Designing a nanobody against a bacterial hemimethylated DNA-binding domain-containing protein

Target sequence: MSGSIGSSNGQSRDGSGAEARALFSPGQLIHHRLFDYRGVIVDVDATCQASEEWYERVARSRPPRDQPWYHVLVHGATHMTYVAQRNLEPDESGQPIAHPLLDHFFSVFREGRYETGDPVN

Starting nanobody: QVQLQESGGGLVQAGGSLRLSCAASGFSFSSYSMGWYRQAPGKEREFVAWIFTSGNTRYADSVKGRFTISRDNAKNTVYLQMNSLKPEDTAVYYCARLGSSPDEPLLYWGQGTQVTVSS

Predicted starting complex, target first:
Amino acid sequence: MSGSIGSSNGQSRDGSGAEARALFSPGQLIHHRLFDYRGVIVDVDATCQASEEWYERVARSRPPRDQPWYHVLVHGATHMTYVAQRNLEPDESGQPIAHPLLDHFFSVFREGRYETGDPVN
Amino acid sequence: QVQLQESGGGLVQAGGSLRLSCAASGFSFSSYSMGWYRQAPGKEREFVAWIFTSGNTRYADSVKGRFTISRDNAKNTVYLQMNSLKPEDTAVYYCARLGSSPDEPLLYWGQGTQVTVSS
């Protein structure tokens, strides 16, 4: 891991750099380090927006909530998941994602990345 | 049990506006992404808008700039503000809850509310 472990991520008071520390962006293919699945990012939050109940029940690796979290369409599945940045790495395969909601978010796949196509308005 | 109840549909002239509401119950509303779909007679149900738990939004190209999705977690309600309505917006509009795990359906559907846009 080449990134530094920043001290004061989301420096508590003036909150600096959560978006500056987002390593991934919508349309990017990713691989989940622990559960070994591929997916595509459809949105990013600067910090975890899930309820405490969800986090306690679902986020088994206890990743930091004060760093970026991503909404991911899971390849070969029919659901989305919500994943902390620590648990993601870039997908090296460059292969398309199979998901029933893919066309709801993207219209173009090129060079290993999804795009929304033409802007609206 | 999960329940989604849409309201606010009706007849409106082209160029007009409507605001749809979807009252949710039976689940932890603030932990789920919500959306709107629509189905015109003889057509497949199509995506209209999403709102994620963060408040971030997504729209179908056909409605961008005219429709706005929003949510009020205190009222367990998601809204669709529809402006500059066109006859091609005529459809039954469905509220949807996005499944958050493999054990849930991809989409839970509401009952639908009819929107009719006359010229």

The site on this hemimethylated DNA-binding domain-containing protein mixes polar and nonpolar surface. Target strands supply acidic D43 and D45 along with V42, H71, M80 and Y82. Its loops add Q49 to S51, T78, H79, P100, L101 and T116, and its helices add W54, H104 and F105.

All structures and outcomes here are computed rather than measured, and real binding may differ. Each variant is compared with the parent, meaning the best design so far. Numbering is sequential along each chain, and residues belong to the nanobody unless marked as the target's.

Problem. How do the CDR2 mutations W50F, S54D and R58L affect the starting design?

Solution. The variant ranks worse and is dropped. It shrinks an aromatic ring and makes the region more negative, but neither design can be placed reliably on the target, so contacts offer no explanation.

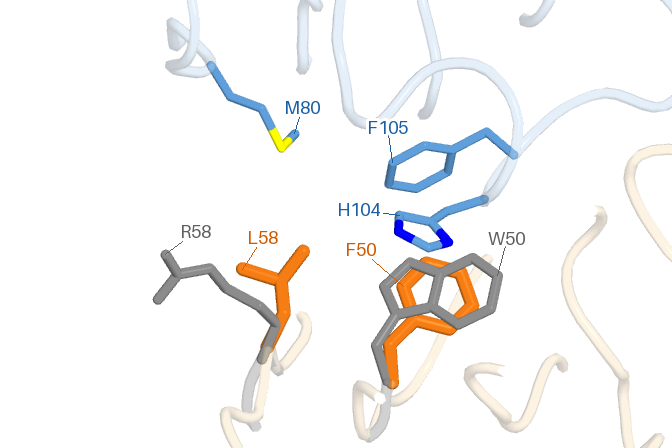
R58L and W50F near target M80, H104 and F105, with the old binder laid onto the new pose, old side chains gray, new ones orange and target residues blue. The close-ups each come from a single predicted structure, whose polar contacts are dashed; the description keeps to bonds found in a majority of the models.

Problem. What follows from F52Y and N56Q in CDR2 with L106I in CDR3?

Solution. These conservative mutations are predicted to be damaging, so the starting design stays. The binding orientation remains uncertain, as does the cause.

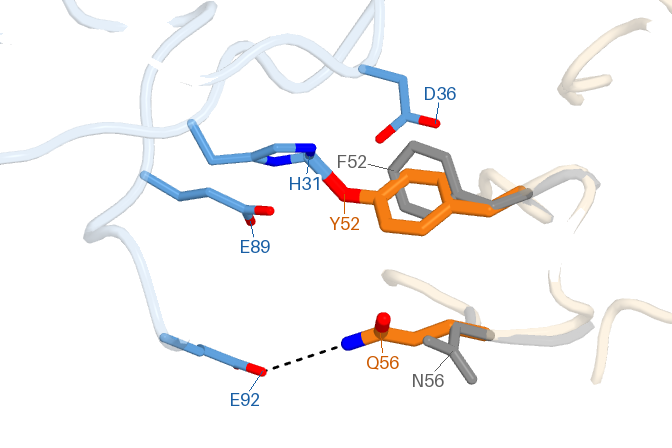
F52Y and N56Q near target H31, D36, E89 and E92, with the old binder laid onto the new pose.

Problem. How does one mutation in each CDR fare: S28D, T53S and L98I?

Solution. The variant ranks better and becomes the parent. A well-defined complex now emerges, in which D28 forms a salt bridge with target R57, despite lying near the negative charge of target E53. S53 grazes target H71, and I98 lightly meets target M80 and L101. The salt bridge may help orient the nanobody, though no mutation is tested alone.

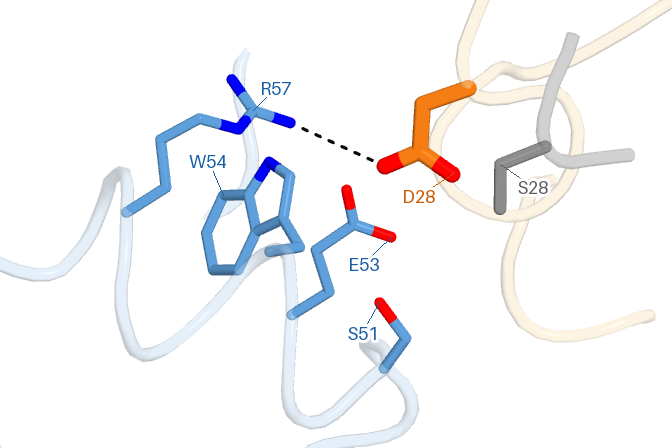
S28D with target S51, E53, W54 and R57.

Problem. What happens with S31A in CDR1 and S100D in CDR3?

Solution. The pair is expected to reduce affinity and is not kept. In the parent, S31 rests against target W54, while S100 skims target H79 and M80. The variant has no dependable placement, and either the lost hydroxyl or the added charge could be responsible.

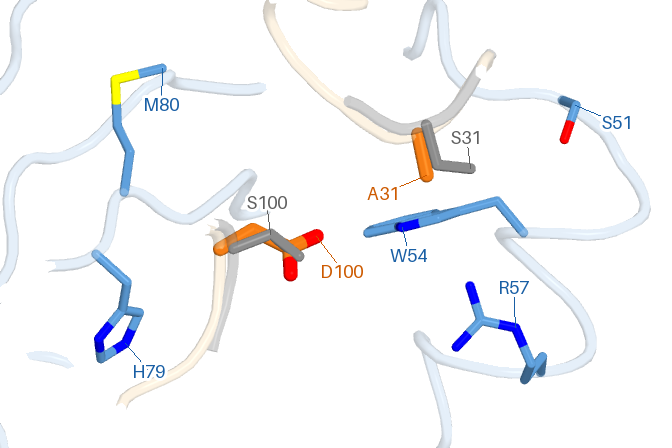
S31A and S100D with target S51, W54, R57, H79 and M80.

Problem. How does the parent respond to S33I in CDR1 plus G99N and P102E in CDR3?

Solution. The result ranks far worse and is discarded. Beforehand, S33 just reaches target M80, G99 forms a backbone-to-backbone hydrogen bond with that methionine, and P102 lies against target H79. Afterwards, the complex is uncertain. Glycine permits unusual backbone angles and proline restricts them, so replacing both may reshape CDR3.

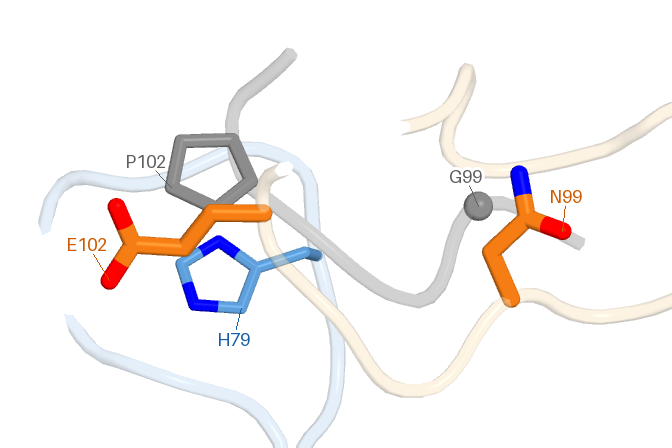
P102E and G99N with target H79.

Problem. What do the neighboring CDR3 mutations S100D and S101Y do?

Solution. They are predicted to be damaging, and the parent stands. Both serines sit at the fringe of target H79, with S100 also near target M80. Such light contacts do little to explain why the variant loses a clear orientation.

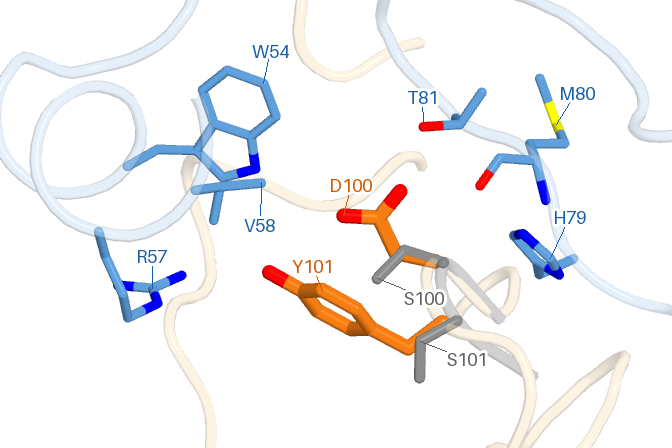
S101Y and S100D with target W54, R57, H79 and M80.

Problem. How do three tyrosines in CDR3, G99Y, S101Y and E104Y, compare with the parent?

Solution. They rank far worse and are rejected. Parent S101 and E104 only brush target H79 and T78, respectively, but G99 bonds directly to the backbone of target M80. A ring probably crowds that close approach, although the variant's structure is too uncertain to confirm it.

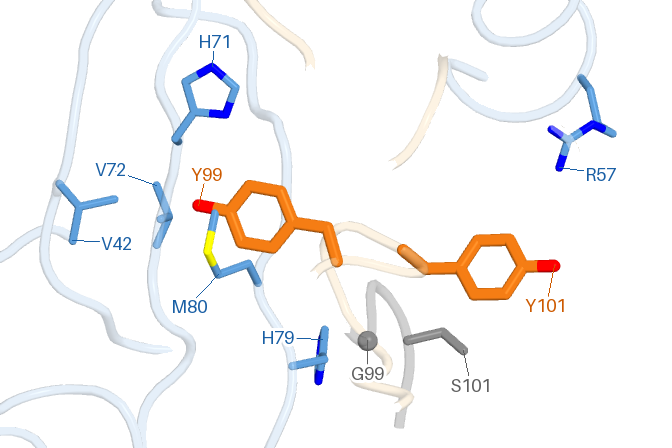
G99Y and S101Y laid onto the parent's pose, with target R57, H71, H79 and M80.

Problem. What is the effect of F52L alone, in CDR2?

Solution. It is expected to reduce affinity sharply, so F52 stays. The phenyl ring nestles among target V42, D43, H71, M80 and F105, whereas leucine yields no convincing complex. Both side chains are hydrophobic, which suggests that this patch needs the ring's breadth and flat shape.

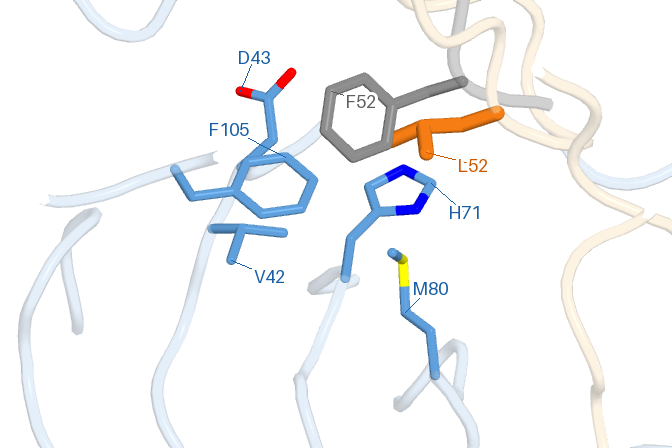
F52L with target V42, D43, H71, M80 and F105.

Problem. Where do W50M and F52Y in CDR2, with L106V in CDR3, leave the design?

Solution. It ranks far worse and is set aside. Parent W50 contacts target M80, L101 and F105, F52 covers the adjoining patch, and L106 meets target T78, P100 and L101. Shrinking two hydrophobic side chains and adding a hydroxyl to the third may loosen this packing, and no reliable arrangement replaces it.

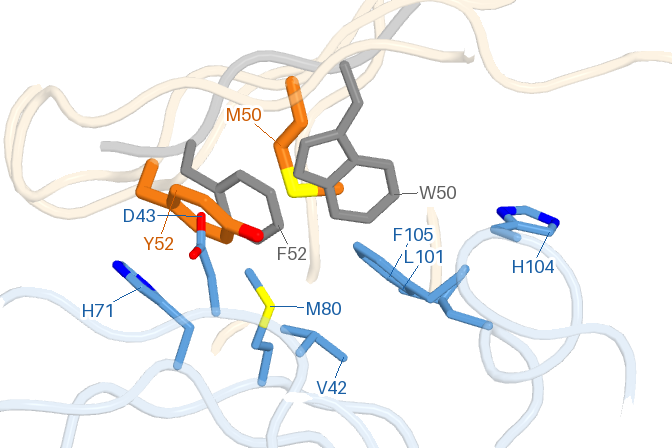
F52Y and W50M with target V42, D43, M80, L101 and F105.

Problem. What results from S33P in CDR1 with S100D in CDR3?

Solution. The pair is predicted to be highly advantageous and is carried forward. Where S33 only grazes target M80, the nonpolar ring of P33 sits against both target H71 and M80. D100 remains as peripheral as the serine. Elsewhere, D28 gains a hydrogen bond to the backbone of target S51, S53 gains one to target D45, and S31 meets target A50. W50 and F52 lose their packing with target M80, and W50 also leaves target L101. Proline seems the likelier contributor, since S100D also appears in two poorer variants, but it is not isolated.

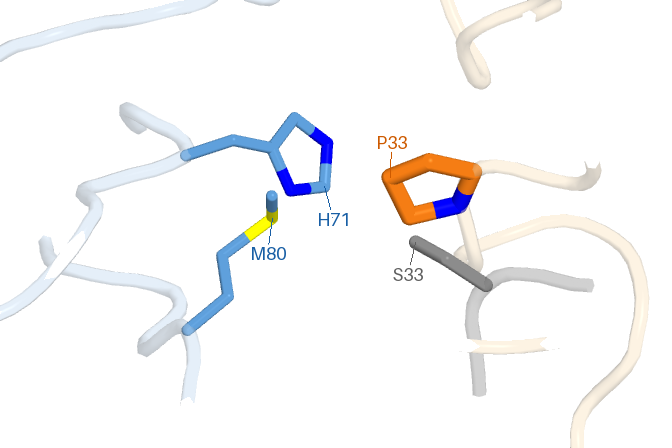
S33P with target H71 and M80.

Problem. How do I98L and G99Y in CDR3 fare?

Solution. A large reduction in affinity is expected, and neither is kept. Parent I98 fits against target M80 and L101, beside the G99 backbone bond. The variant cannot be positioned with confidence, plausibly because altered branching and a bulky ring disturb this snug segment.

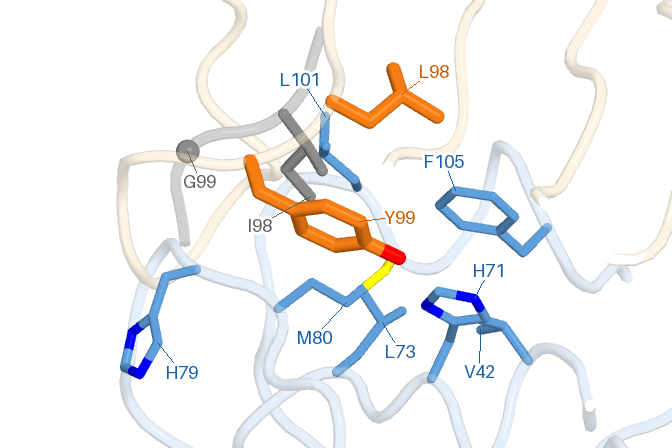
G99Y and I98L laid onto the parent's pose, with target H71, L73, M80 and L101.

Problem. What is the effect of Y32H alone, in CDR1?

Solution. It is expected to enhance affinity greatly and gives the new parent. Y32 makes only glancing contact with target W54, and H32 has no persistent target partner. However, neighboring S31 gains a backbone hydrogen bond to target H71. The benefit may be indirect, with the smaller ring letting CDR1 settle.

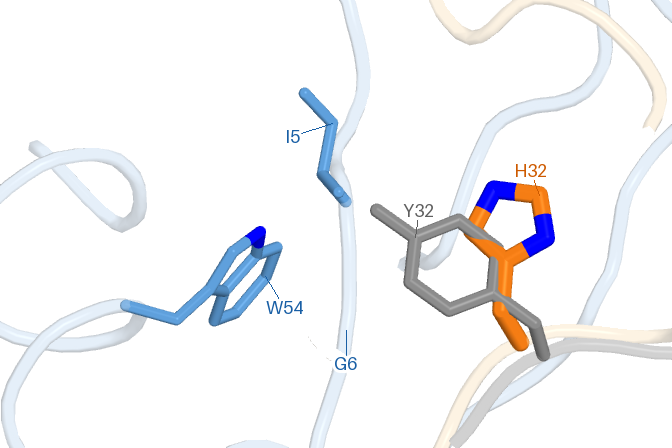
Y32H with target I5, G6 and W54.

Problem. What happens with F52R and R58Y in CDR2?

Solution. The variant ranks far worse, leaving the parent in place. There, F52 lies against target V42, D43 and F105, and R58 against target T116. Arginine might seem suited to target D43, but the complex becomes ill-defined, perhaps because a flexible, charged chain fits the nonpolar neighbors poorly.

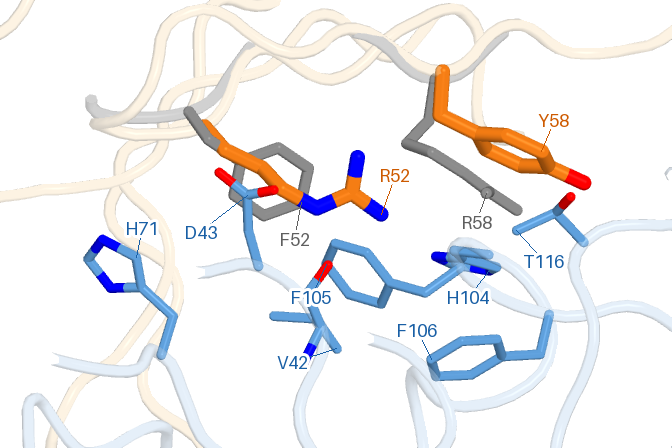
F52R and R58Y laid onto the parent's pose, with target V42, D43, F105 and T116.

Problem. How does S30H in CDR1 combine with G99Y in CDR3?

Solution. The combination is predicted to be severely damaging and is dropped. Parent S30 hardly engages target Q49, whereas G99 pairs with the backbone of target M80. As with every variant replacing G99, no trustworthy placement remains, which points to the glycine without proving it.

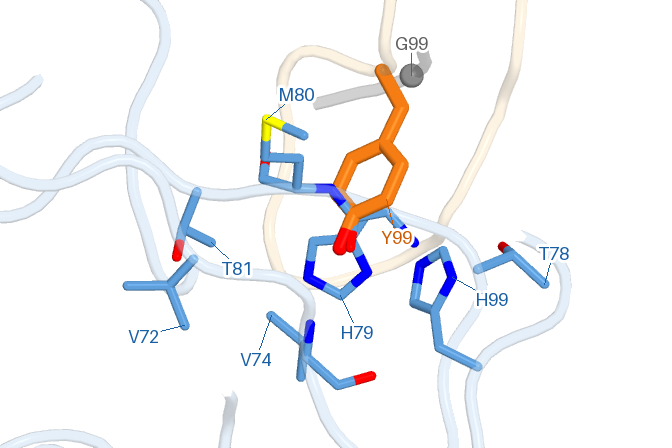
G99Y laid onto the parent's pose, with target T78, H79, M80 and T81.

Problem. What follows from S31T, R58K and S101D, one in each CDR?

Solution. They rank far worse and are not retained. T31 keeps the serine's packing with target Q49, A50 and Y82 but lacks its backbone hydrogen bond to target H71. K58 meets target F105 instead of T116, and D101 stays marginal at target H79. S53 also loses contact with target Q49, and S54 its backbone hydrogen bond to target D45. The weakened polar network may explain the decline.

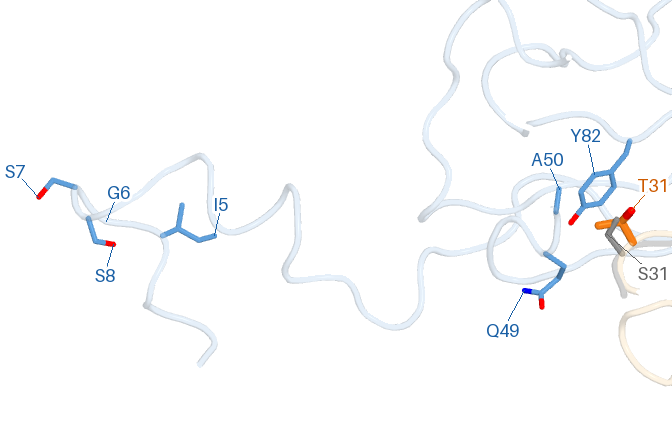
S31T with target Q49, A50 and Y82.

Problem. How do W50L and S53I in CDR2 fare with S101D in CDR3?

Solution. They are expected to reduce affinity substantially, so the parent remains. L50 still reaches target F105, and D101 still skims target H79. I53 packs among target Q49, A50, H71 and Y82 but lacks the hydroxyl that bonds to target D45 and H71. The nanobody shifts: S31 trades its contacts with target Q49 and H71 for hydrogen bonds to target S51, while D28 loses its bond to that residue's backbone and nears acidic target E53. The added packing apparently cannot repay these losses.

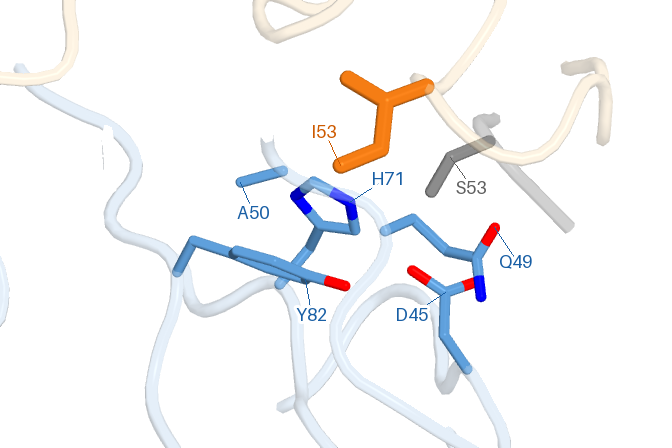
S53I with target D45, Q49, A50, H71 and Y82.

The best design overall carries S28D, Y32H, S33P, T53S, L98I and S100D, and ranks far better than the start, with a confidently predicted interface.

Final sequence: QVQLQESGGGLVQAGGSLRLSCAASGFDFSSHPMGWYRQAPGKEREFVAWIFSSGNTRYADSVKGRFTISRDNAKNTVYLQMNSLKPEDTAVYYCARIGDSPDEPLLYWGQGTQVTVSS

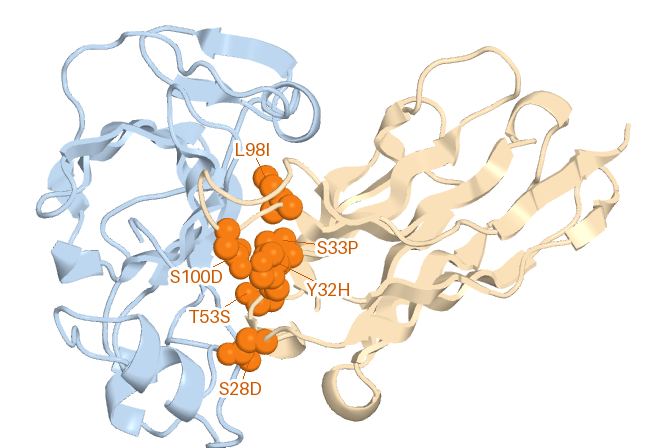
The whole final complex, with the target pale blue, the binder pale orange and side chains that differ from the start as orange spheres.

The predictions favor a binder that covers the target's nonpolar surface: F52 against target V42 and F105, W50 against target F105, and I98, L106 and L107 around target L101. Framework Y37 and F47 meet target H104. In CDR3, glycine at 99 pairs with the backbone of target M80, and P102 rests on target H79.

At the polar patch, they favor small hydrogen-bonding residues: D28 for target S51, S31 and S53 for target H71, and S53, S54 and N56 for the target's acidic D43 and D45. Proline at 33 adds compact packing, and histidine is preferred to tyrosine at 32. They argue against replacing F52 and, on the evidence of combined mutations only, against adding a side chain at 99, shrinking W50, or putting branched residues at 31 and 53.